Researcher: The target is H/ACA ribonucleoprotein complex subunit 2: MGKDKEEPTSVPQKLCPIAKPLADEKLKKKVLKLTKKAAKKKQVKRGVKEVVKALRKNTKGVCIIAGDISPIDVITPIPVMCEDRDVPYVYVNSKEELGAAGQTKRPTSCMLLLPKPLKGPSEEDAEYTEAYEDVFKKVKAVQYSG

The starting antibody Fv is: VH: QVQLQESGPGLVKPSETLSLTCTVSGFTKGHDSRHWVRQAPGKGLEWLGVIVYDGDTDYNTPFTSRLTISVDTSKNQFSLKLSSVTAADTAVYYCARRDGRGREHWGQGTLVTVSS VL: EIVLTQSPDFQSVTPKEKVTITCRASQSVFFWLHWYQQKPDQSPKLLIKHADTLQSGIPSRFSGSGSGTDFTLTINSLEAEDAATYYCQQKYVYSKTFGQGTKLEIK

Backbone model:
Amino acid sequence: MGKDKEEPTSVPQKLCPIAKPLADEKLKKKVLKLTKKAAKKKQVKRGVKEVVKALRKNTKGVCIIAGDISPIDVITPIPVMCEDRDVPYVYVNSKEELGAAGQTKRPTSCMLLLPKPLKGPSEEDAEYTEAYEDVFKKVKAVQYSG
Amino acid sequence: QVQLQESGPGLVKPSETLSLTCTVSGFTKGHDSRHWVRQAPGKGLEWLGVIVYDGDTDYNTPFTSRLTISVDTSKNQFSLKLSSVTAADTAVYYCARRDGRGREHWGQGTLVTVSS
Amino acid sequence: EIVLTQSPDFQSVTPKEKVTITCRASQSVFFWLHWYQQKPDQSPKLLIKHADTLQSGIPSRFSGSGSGTDFTLTINSLEAEDAATYYCQQKYVYSKTFGQGTKLEIK
């Protein structure tokens, strides 16, 4: 008598209605991997306050937004500011996963991933640059479907 | 359909202030940015500045001392004032708006001549 | 300040030909480089955003490429209606600089 092995079912996600575009699993893996690299290089802004401040100062990057943030009005300014400043953005489904990728134990509402450091020497990092450019292109592709 | 229309005097005397208004129609309220761009006759485009929905302004470096961009939300208008004009400020002036989806809408442009 | 230098300044072109316009930035703008078309007596029109993203309603004969400092706009089979001046613009820093323009004329 064999045991049936069922594929693990995903936990239902509490996505807010504006969590579009949402990264599929393939893109999410790339995004979270880049987030980890960016965090280690201290090339991130994390949380709504830091990200809003950076966007107002015309800081460029790729913005990653958690789709399960409540209340929704905490996050609603971010997509609009990104569109206004030509910053590609994408949602990921879990603030806990985003936080973990950003090297923190706290859930994280959003991240801004920078192409180079804002301060200090800008040393060439071909691995980071290649990963950043790949994610940038893929994020804008899902953002501009229509 | 969003439409933009520049208005203002077509002739301005040297040393005076060039003043233009852009009226936005068909617009829904929302976060946007509003830009002024100019083009001297036979020359290329020159970005002048922007006012964003949160009230911040950015001006192109040569204009920081002479340029003011403002908004009148009650009239759905935004304005340009350029002080101490010379003949070098003769140009077609365009207003433009970027909406929250990144779409751009441009006015048709208005020629302003600076002549004594 | 970021300076954008386009090449060529002018080109007389024959319909059906492939046309290439370049834009070089004095420092990296990463992917924040956009292309505009301006037909005679008209306002500018956004063609391409983020170096290579073709805007809605723009014919597929237009394409863009590049990153960092070197960018290219390509028209793969020129149509007579493509006679216009083309501008690159960087939006990486607040000055939002335009290139000097490239004028295409029909031969």
């Amino acid at each position: 008598m064999g045991k049936d092995k069922e594929e693990p079912t995903s936990v239902p996600q509490k996505l807010c209605p504006i969590a579009k575009p949402l990264a599929d699993e393939k893109l999410k893996k790339k995004v979270l991997k880049l987030t980890k690299k960016a965090a280690k290089k201290k090339q991130v802004k994390r949380g709504v306050k830091e990200v809003v401040k950076a966007l107002r100062k015309n800081t460029k990057g790729v913005c990653i937004i958690a789709g399960d943030i409540s209340p929704i009005d905490v996050i609603t300014p971010i997509p609009v500011m990104c569109e206004d400043r030509d910053v590609p953005y994408v949602y990921v489904n879990s603030k806990e996963e985003l936080g973990a990728a950003g090297q923190t134990k706290r859930p994280t509402s959003c991240m801004l991933l920078l192409p180079k450091p804002l301060k200090g020497p800008s040393e060439e990092d071909a691995e980071y640059t290649e990963a950043y450019e790949d994610v940038f292109k893929k994020v804008k592709a899902v953002q501009y479907s229509g | 359909q969003v439409q933009l229309q520049e208005s203002g005097p077509g002739l301005v005397k040297p040393s005076e202030t060039l003043s233009l208004t852009c009226t936005v129609s068909g617009f829904t309220k929302g976060h946007d940015s509003r830009h002024w761009v100019r083009q001297a006759p036979g020359k290329g485009l020159e970005w002048l500045g922007v006012i964003v929905y949160d009230g911040d302004t950015d001006y192109n470096t040569p204009f920081t001392s002479r340029l003011t961009i403002s908004v009148d939300t009650s009239k759905n208008q935004f304005s340009l004032k350029l002080s101490s004009v010379t003949a070098a400020d003769t140009a077609v002036y365009y207003c433009a708006r970027r909406d929250g989806r990144g779409r751009e809408h441009w006015g048709q442009g208005t020629l302003v001549t600076v002549s004594s | 300040e970021i300076v954008l230098t386009q090449s060529p300044d002018f080109q007389s072109v024959t319909p059906k030909e492939k046309v290439t316009i370049t834009c070089r930035a004095s420092q990296s703008v990463f992917f924040w480089l956009h292309w505009y078309q301006q037909k005679p007596d008209q306002s500018p029109k956004l063609l391409i955003k983020h170096a290579d993203t073709l805007q809605s309603g723009i014919p597929s004969r237009f394409s863009g490429s590049g990153s960092g400092t070197d960018f290219t706009l390509t028209i793969n089979s020129l149509e007579a209606e493509d006679a216009a001046t083309y501008y690159c613009q960087q939006k990486y820093v607040y000055s939002k600089t335009f290139g000097q323009g490239t004028k295409l004329e029909i031969k």

Modeller: All structures and binding outcomes here are computed, not measured.

Researcher: Numbering each chain sequentially, heavy chain (HC) His31 in CDR-H1 rests against target Val80. Suppose H31N were present. Would binding be poorer?

Modeller: No, it is predicted to be about as good as before. The asparagine also meets target Val80, so that contact apparently needs no ring. The starting design remains the current lead.

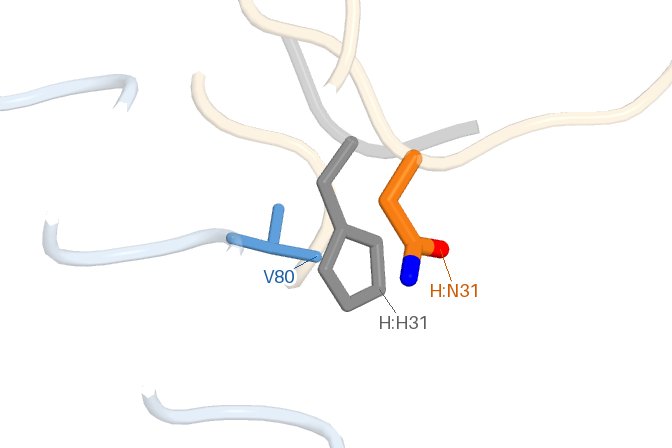
HC H31N beside target Val80, with the old side chain gray, the new one orange and target residues blue. Dashes in these pictures mark polar contacts in a single prediction; the text counts only contacts that most of the models share.

Researcher: HC Asp56 in CDR-H2 grazes target Arg56, and light chain (LC) Tyr94 in CDR-L3 grazes target Asn58. Do HC D56A and LC Y94S together improve complementarity?

Modeller: Yes, predicted binding improves, and this mutant becomes the current lead. The alanine lightly touches target Arg56 and Arg85, while the serine still brushes target Asn58. Such marginal contacts don't explain the gain, and neither change can be credited alone.

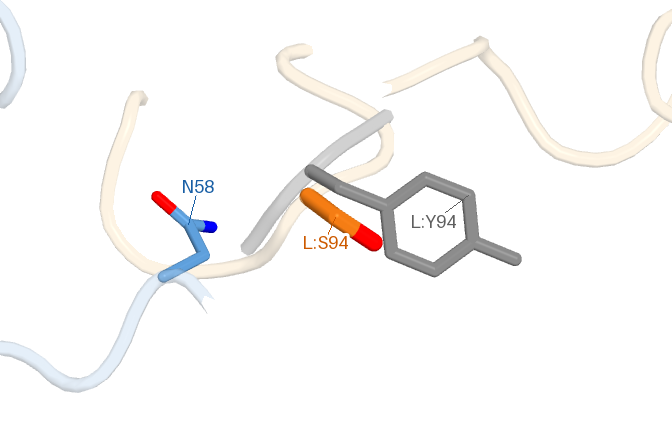
LC Y94S beside target Asn58.

Researcher: HC Arg101 in CDR-H3 just reaches target Glu83, and LC Tyr92 in CDR-L3 lies against target Lys60. What would you expect from HC R101Y with LC Y92R?

Modeller: Expect much weaker binding, with no reliable bound structure. An arginine beside target Lys60 might be repelled, but the pair doesn't separate the two effects. Neither change is kept.

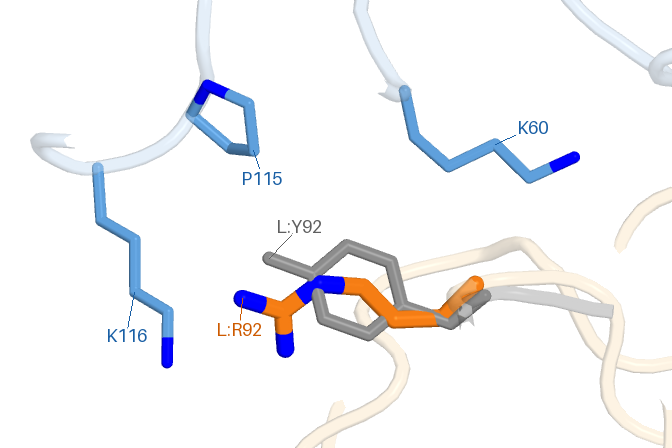
LC Y92R laid onto the earlier design's pose, with target Lys60, Pro115 and Lys116.

Researcher: Following LC Y92S alone, which removes that ring from target Lys60, how does the mutant compare with the current lead?

Modeller: It is predicted to bind far worse and is set aside. No dependable pose emerges. Serine retains a hydroxyl, so the loss probably reflects the missing ring, which can cover the hydrocarbon part of a lysine side chain.

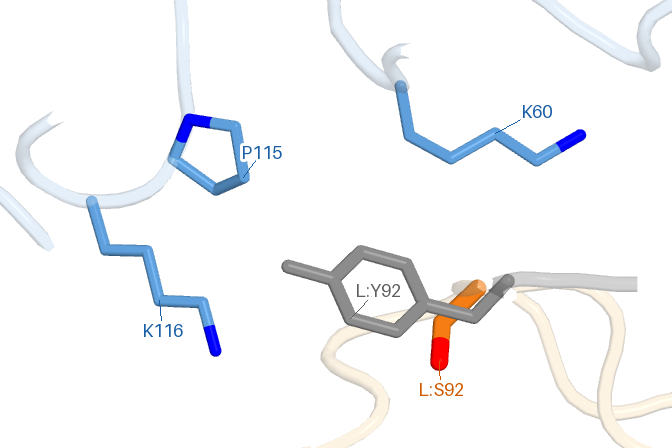
LC Y92S with target Lys60, Pro115 and Lys116.

Researcher: LC Lys49, in the framework, forms a salt bridge with target Asp86 and a hydrogen bond to target Tyr144. Suppose LC K49G were present, along with LC Y92R beside target Lys60. Would this be a poorer binder?

Modeller: Yes, a far poorer one in the prediction, and its placement is uncertain. Glycine cannot make either side-chain bond, but losing the tyrosine might account for the drop by itself. The current lead stays.

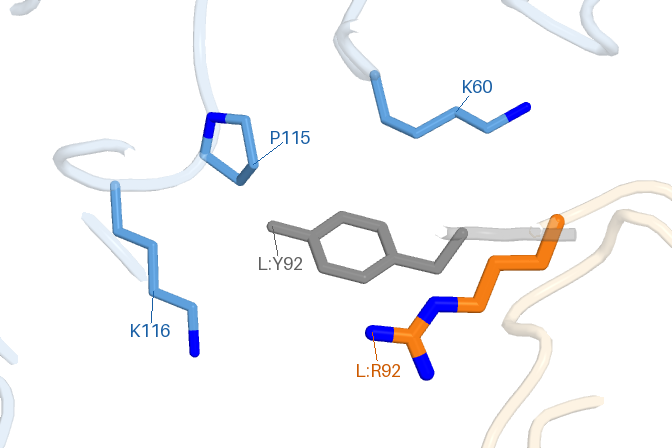
LC Y92R with target Lys60, Pro115 and Lys116.

Researcher: HC Gly100 in CDR-H3 makes glancing contact with target Glu83. Does G100A improve the fit?

Modeller: No, modelled binding worsens, so glycine stays. The alanine still only skims target Glu83, and LC Tyr92 gains contact with target Lys116. Neither explains the loss; perhaps the loop needs glycine's backbone freedom.

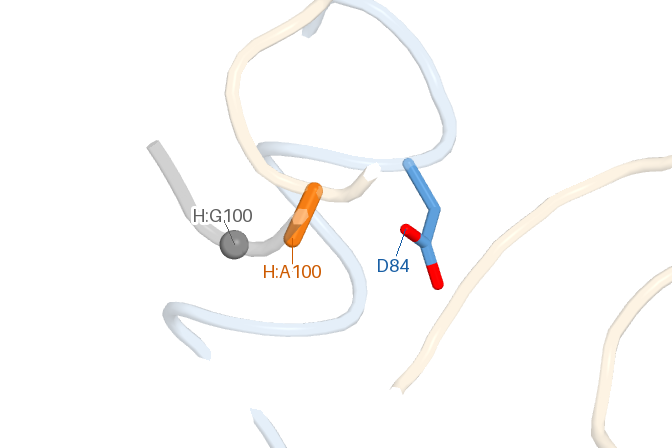
HC G100A beside target Asp84.

Researcher: LC Lys96 in CDR-L3 brushes target Asn58. What would you expect from K96R?

Modeller: Expect roughly unchanged binding. The arginine brushes target Asp84 instead, and LC Val93 gains a backbone hydrogen bond to target Asn58. Either long, positive side chain seems acceptable here, and the current lead keeps lysine.

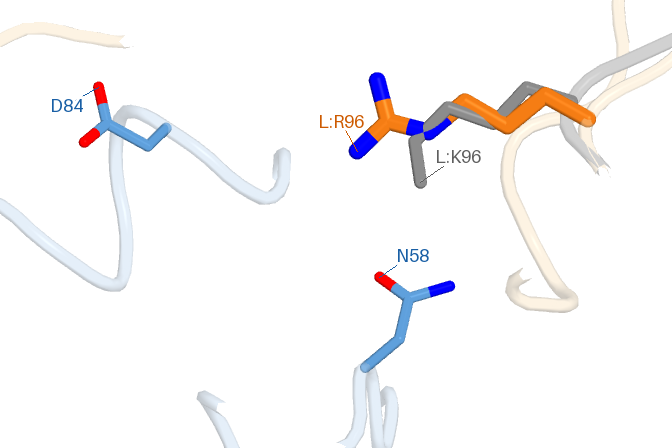
LC K96R with target Asn58 and Asp84.

Researcher: Following LC Y92Q, which replaces the tyrosine against target Lys60 with glutamine, how does binding compare?

Modeller: It is computed to be far worse than the current lead's, with no trustworthy pose. Glutamine is longer than serine and can form hydrogen bonds, yet it is no substitute either. That again suggests a need for the broad aromatic face, and tyrosine stays.

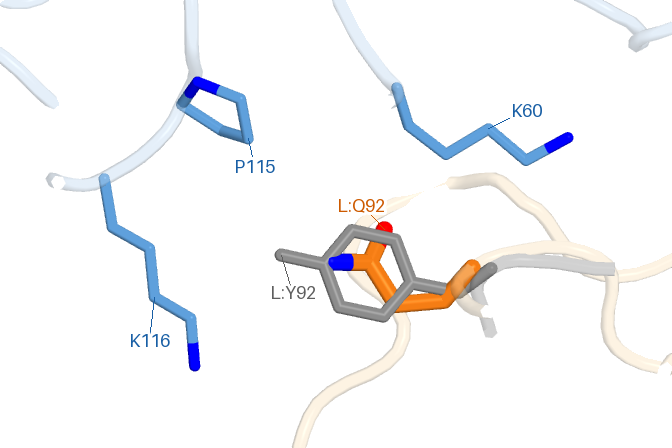
LC Y92Q laid onto the earlier design's pose, with target Lys60, Pro115 and Lys116.

Researcher: Suppose HC H31W were present, enlarging the ring that rests on target Val80. Would binding suffer?

Modeller: No, it is predicted to be about as good as before. Tryptophan contacts target Val80 as histidine and asparagine do, which suggests that size matters little here. Histidine is retained.

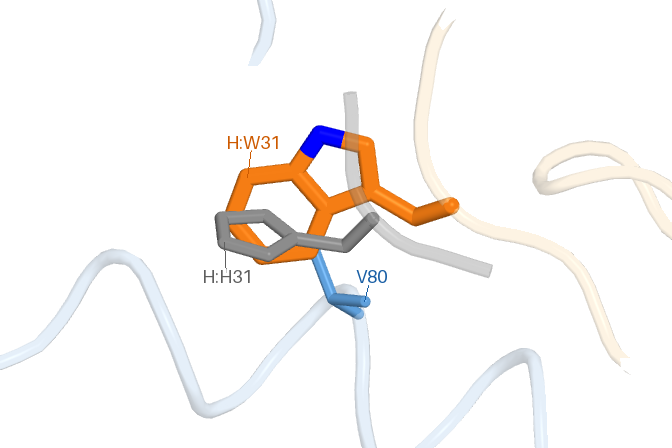
HC H31W beside target Val80.

Researcher: HC Val52 in CDR-H2 sits against Arg85 on a target helix. Does V52Q improve complementarity?

Modeller: Yes, predicted binding improves, making this the current lead. The glutamine still lies against target Arg85, which gains a salt bridge with HC Asp54. Farther off, LC His50 gains a hydrogen bond to target Tyr144, and LC Val93 a backbone one to target Asn58. A longer, polar side chain may suit the arginine better and help position it for the bridge.

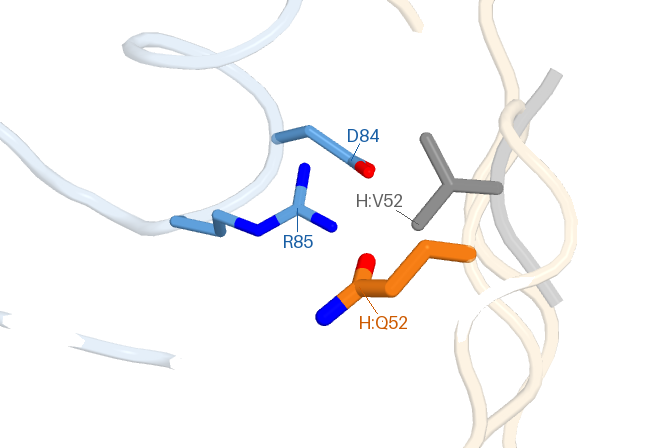
HC V52Q with target Asp84 and Arg85.

Researcher: HC Asp54 in CDR-H2 now forms salt bridges with target Arg56 and Arg85. What would you expect from D54T?

Modeller: Weaker binding, most likely. The threonine makes no persistent contact with the target, and HC Tyr53 loses its contact with target Met81. A neutral side chain cannot offset the arginines' positive charge, which is probably the cost. Aspartate stays.

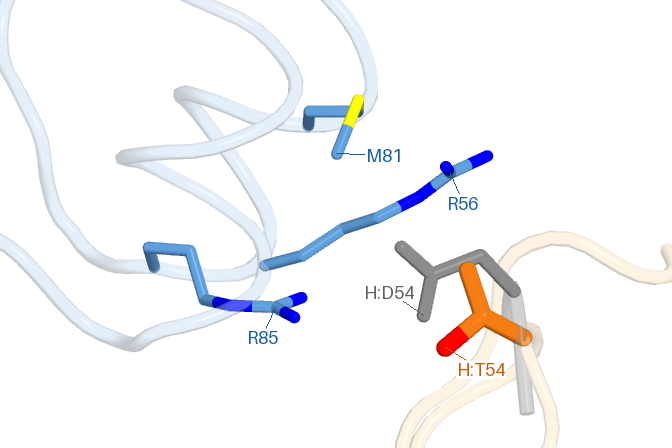
HC D54T with target Arg56, Met81 and Arg85.

Researcher: HC Tyr53 in CDR-H2 covers target Val80 and Met81. LC Trp32 in CDR-L1 nestles against target Lys60, Gly61, Asp86 and Phe136, and hydrogen-bonds to that aspartate's backbone. Following HC Y53W and LC W32P, how does the mutant compare?

Modeller: It is predicted to bind far worse than the current lead, without a credible pose, so both changes are dropped. Proline removes a large contact surface and a hydrogen-bond donor, and may distort the loop. That is the likelier cause, though the pair doesn't isolate it.

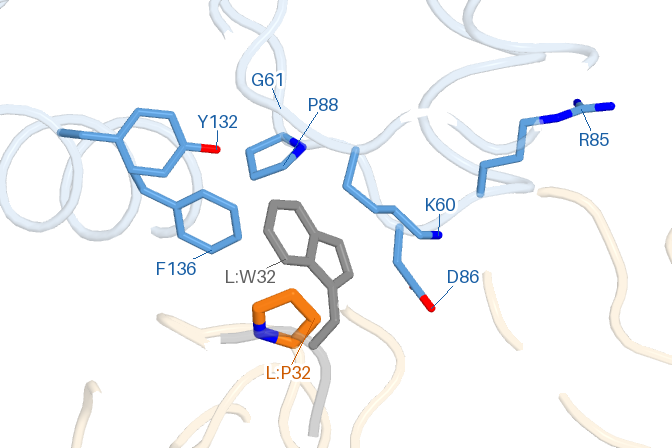
LC W32P with target residues including Lys60, Gly61, Asp86 and Phe136.

Researcher: LC Phe30 in CDR-L1 leans on target Pro115 and Lys116. Suppose LC F30M were present, with LC Y92E replacing the ring on target Lys60. Would binding be poorer?

Modeller: Yes, far poorer by prediction, and neither change is kept. The methionine contacts target Pro115 and Tyr132, while the glutamate only grazes target Asn58 and Lys60. The hydrogen bonds from LC His50 to target Tyr144 and LC Val93 to target Asn58 disappear. An opposite charge near the lysine apparently cannot replace the ring, although the methionine may share the blame.

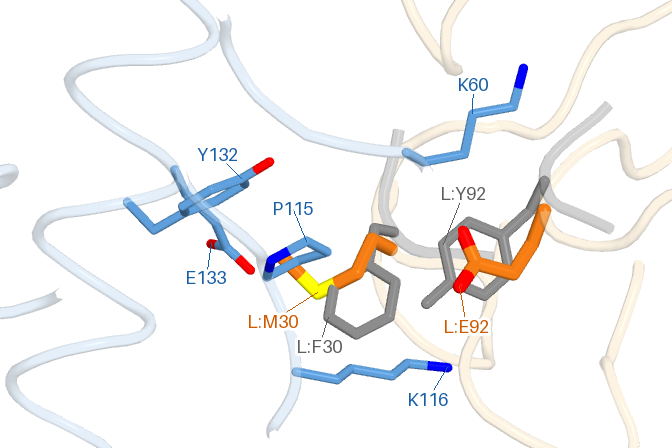
LC F30M and Y92E with target Lys60, Pro115, Lys116, Tyr132 and Glu133.

Researcher: HC Gln52 lies against target Arg85. Does Q52Y improve the fit?

Modeller: Yes, computed binding improves, and this mutant becomes the current lead. The tyrosine spans target Asp84 and Arg85. HC His31 now touches and hydrogen-bonds to target Glu83, and LC Lys96 hydrogen-bonds to target Asn58. In exchange, HC Tyr53 leaves target Met81, and LC His50 loses its bond to target Tyr144. The order of valine, glutamine and tyrosine suggests that a larger, polar-tipped side chain fits this helix better.

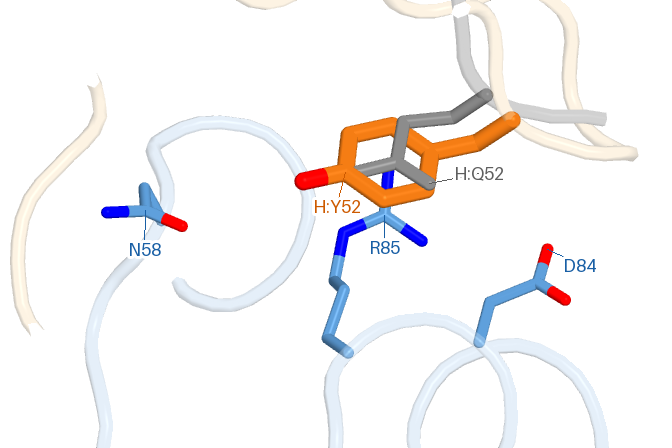
HC Q52Y with target Asn58, Asp84 and Arg85.

Researcher: HC Ser33 in CDR-H1 just touches target Asp84. HC Tyr53 rests on target Val80 and makes a backbone hydrogen bond to target Asp84. What would you expect from HC S33G with Y53L?

Modeller: Expect roughly unchanged binding, so the current lead stands. The glycine makes a backbone hydrogen bond to target Asp84, and the leucine keeps both of the tyrosine's contacts. HC His31 loses contact with target Val80, and LC His50 with target Pro88. Backbone bonds and a hydrophobic side chain may suffice here, or the changes may offset each other.

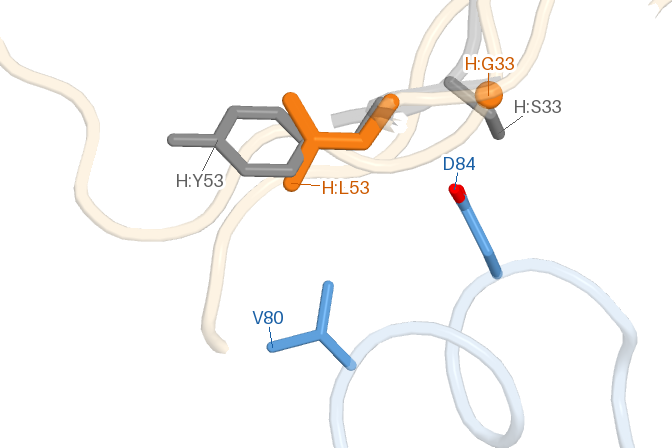
HC Y53L and S33G with target Val80 and Asp84.

Researcher: Which design ranks highest overall?

Modeller: The one carrying HC V52Y, HC D56A and LC Y94S, predicted to bind far better than the start, with a confidently modelled interface: VH: QVQLQESGPGLVKPSETLSLTCTVSGFTKGHDSRHWVRQAPGKGLEWLGVIYYDGATDYNTPFTSRLTISVDTSKNQFSLKLSSVTAADTAVYYCARRDGRGREHWGQGTLVTVSS VL: EIVLTQSPDFQSVTPKEKVTITCRASQSVFFWLHWYQQKPDQSPKLLIKHADTLQSGIPSRFSGSGSGTDFTLTINSLEAEDAATYYCQQKYVSSKTFGQGTKLEIK

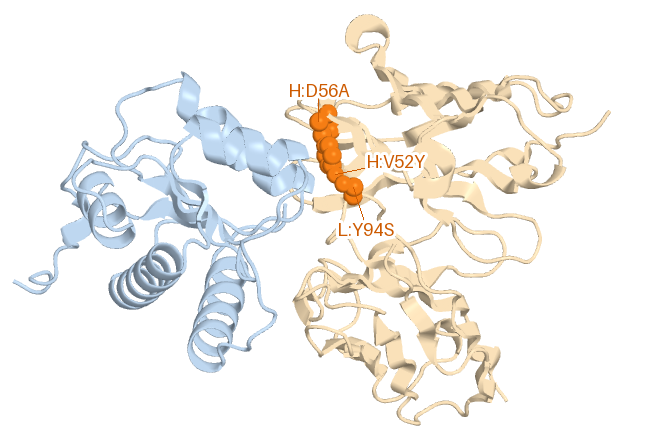
The whole final complex, with the target pale blue, the binder pale orange and side chains that differ from the start as orange spheres.

Researcher: What does this target want from a binder?

Modeller: The predictions favor tyrosine at LC 92 against target Lys60, a large polar aromatic at HC 52 over target Asp84 and Arg85, and a negative charge at HC 54 for target Arg56 and Arg85. They also favor glycine at HC 100 and, as a pair, small residues at HC 56 and LC 94.

In the modelled interface, LC Trp32 and His50 flank target Asp86, which forms salt bridges with HC Arg98, LC Lys49 and LC Lys91, though no mutant isolates their contributions. HC 31 tolerates varied sizes, and LC 96 accepts lysine or arginine. Avoid trading the LC 92 ring for a polar or charged side chain, neutralizing HC 54 and, probably, placing proline at LC 32.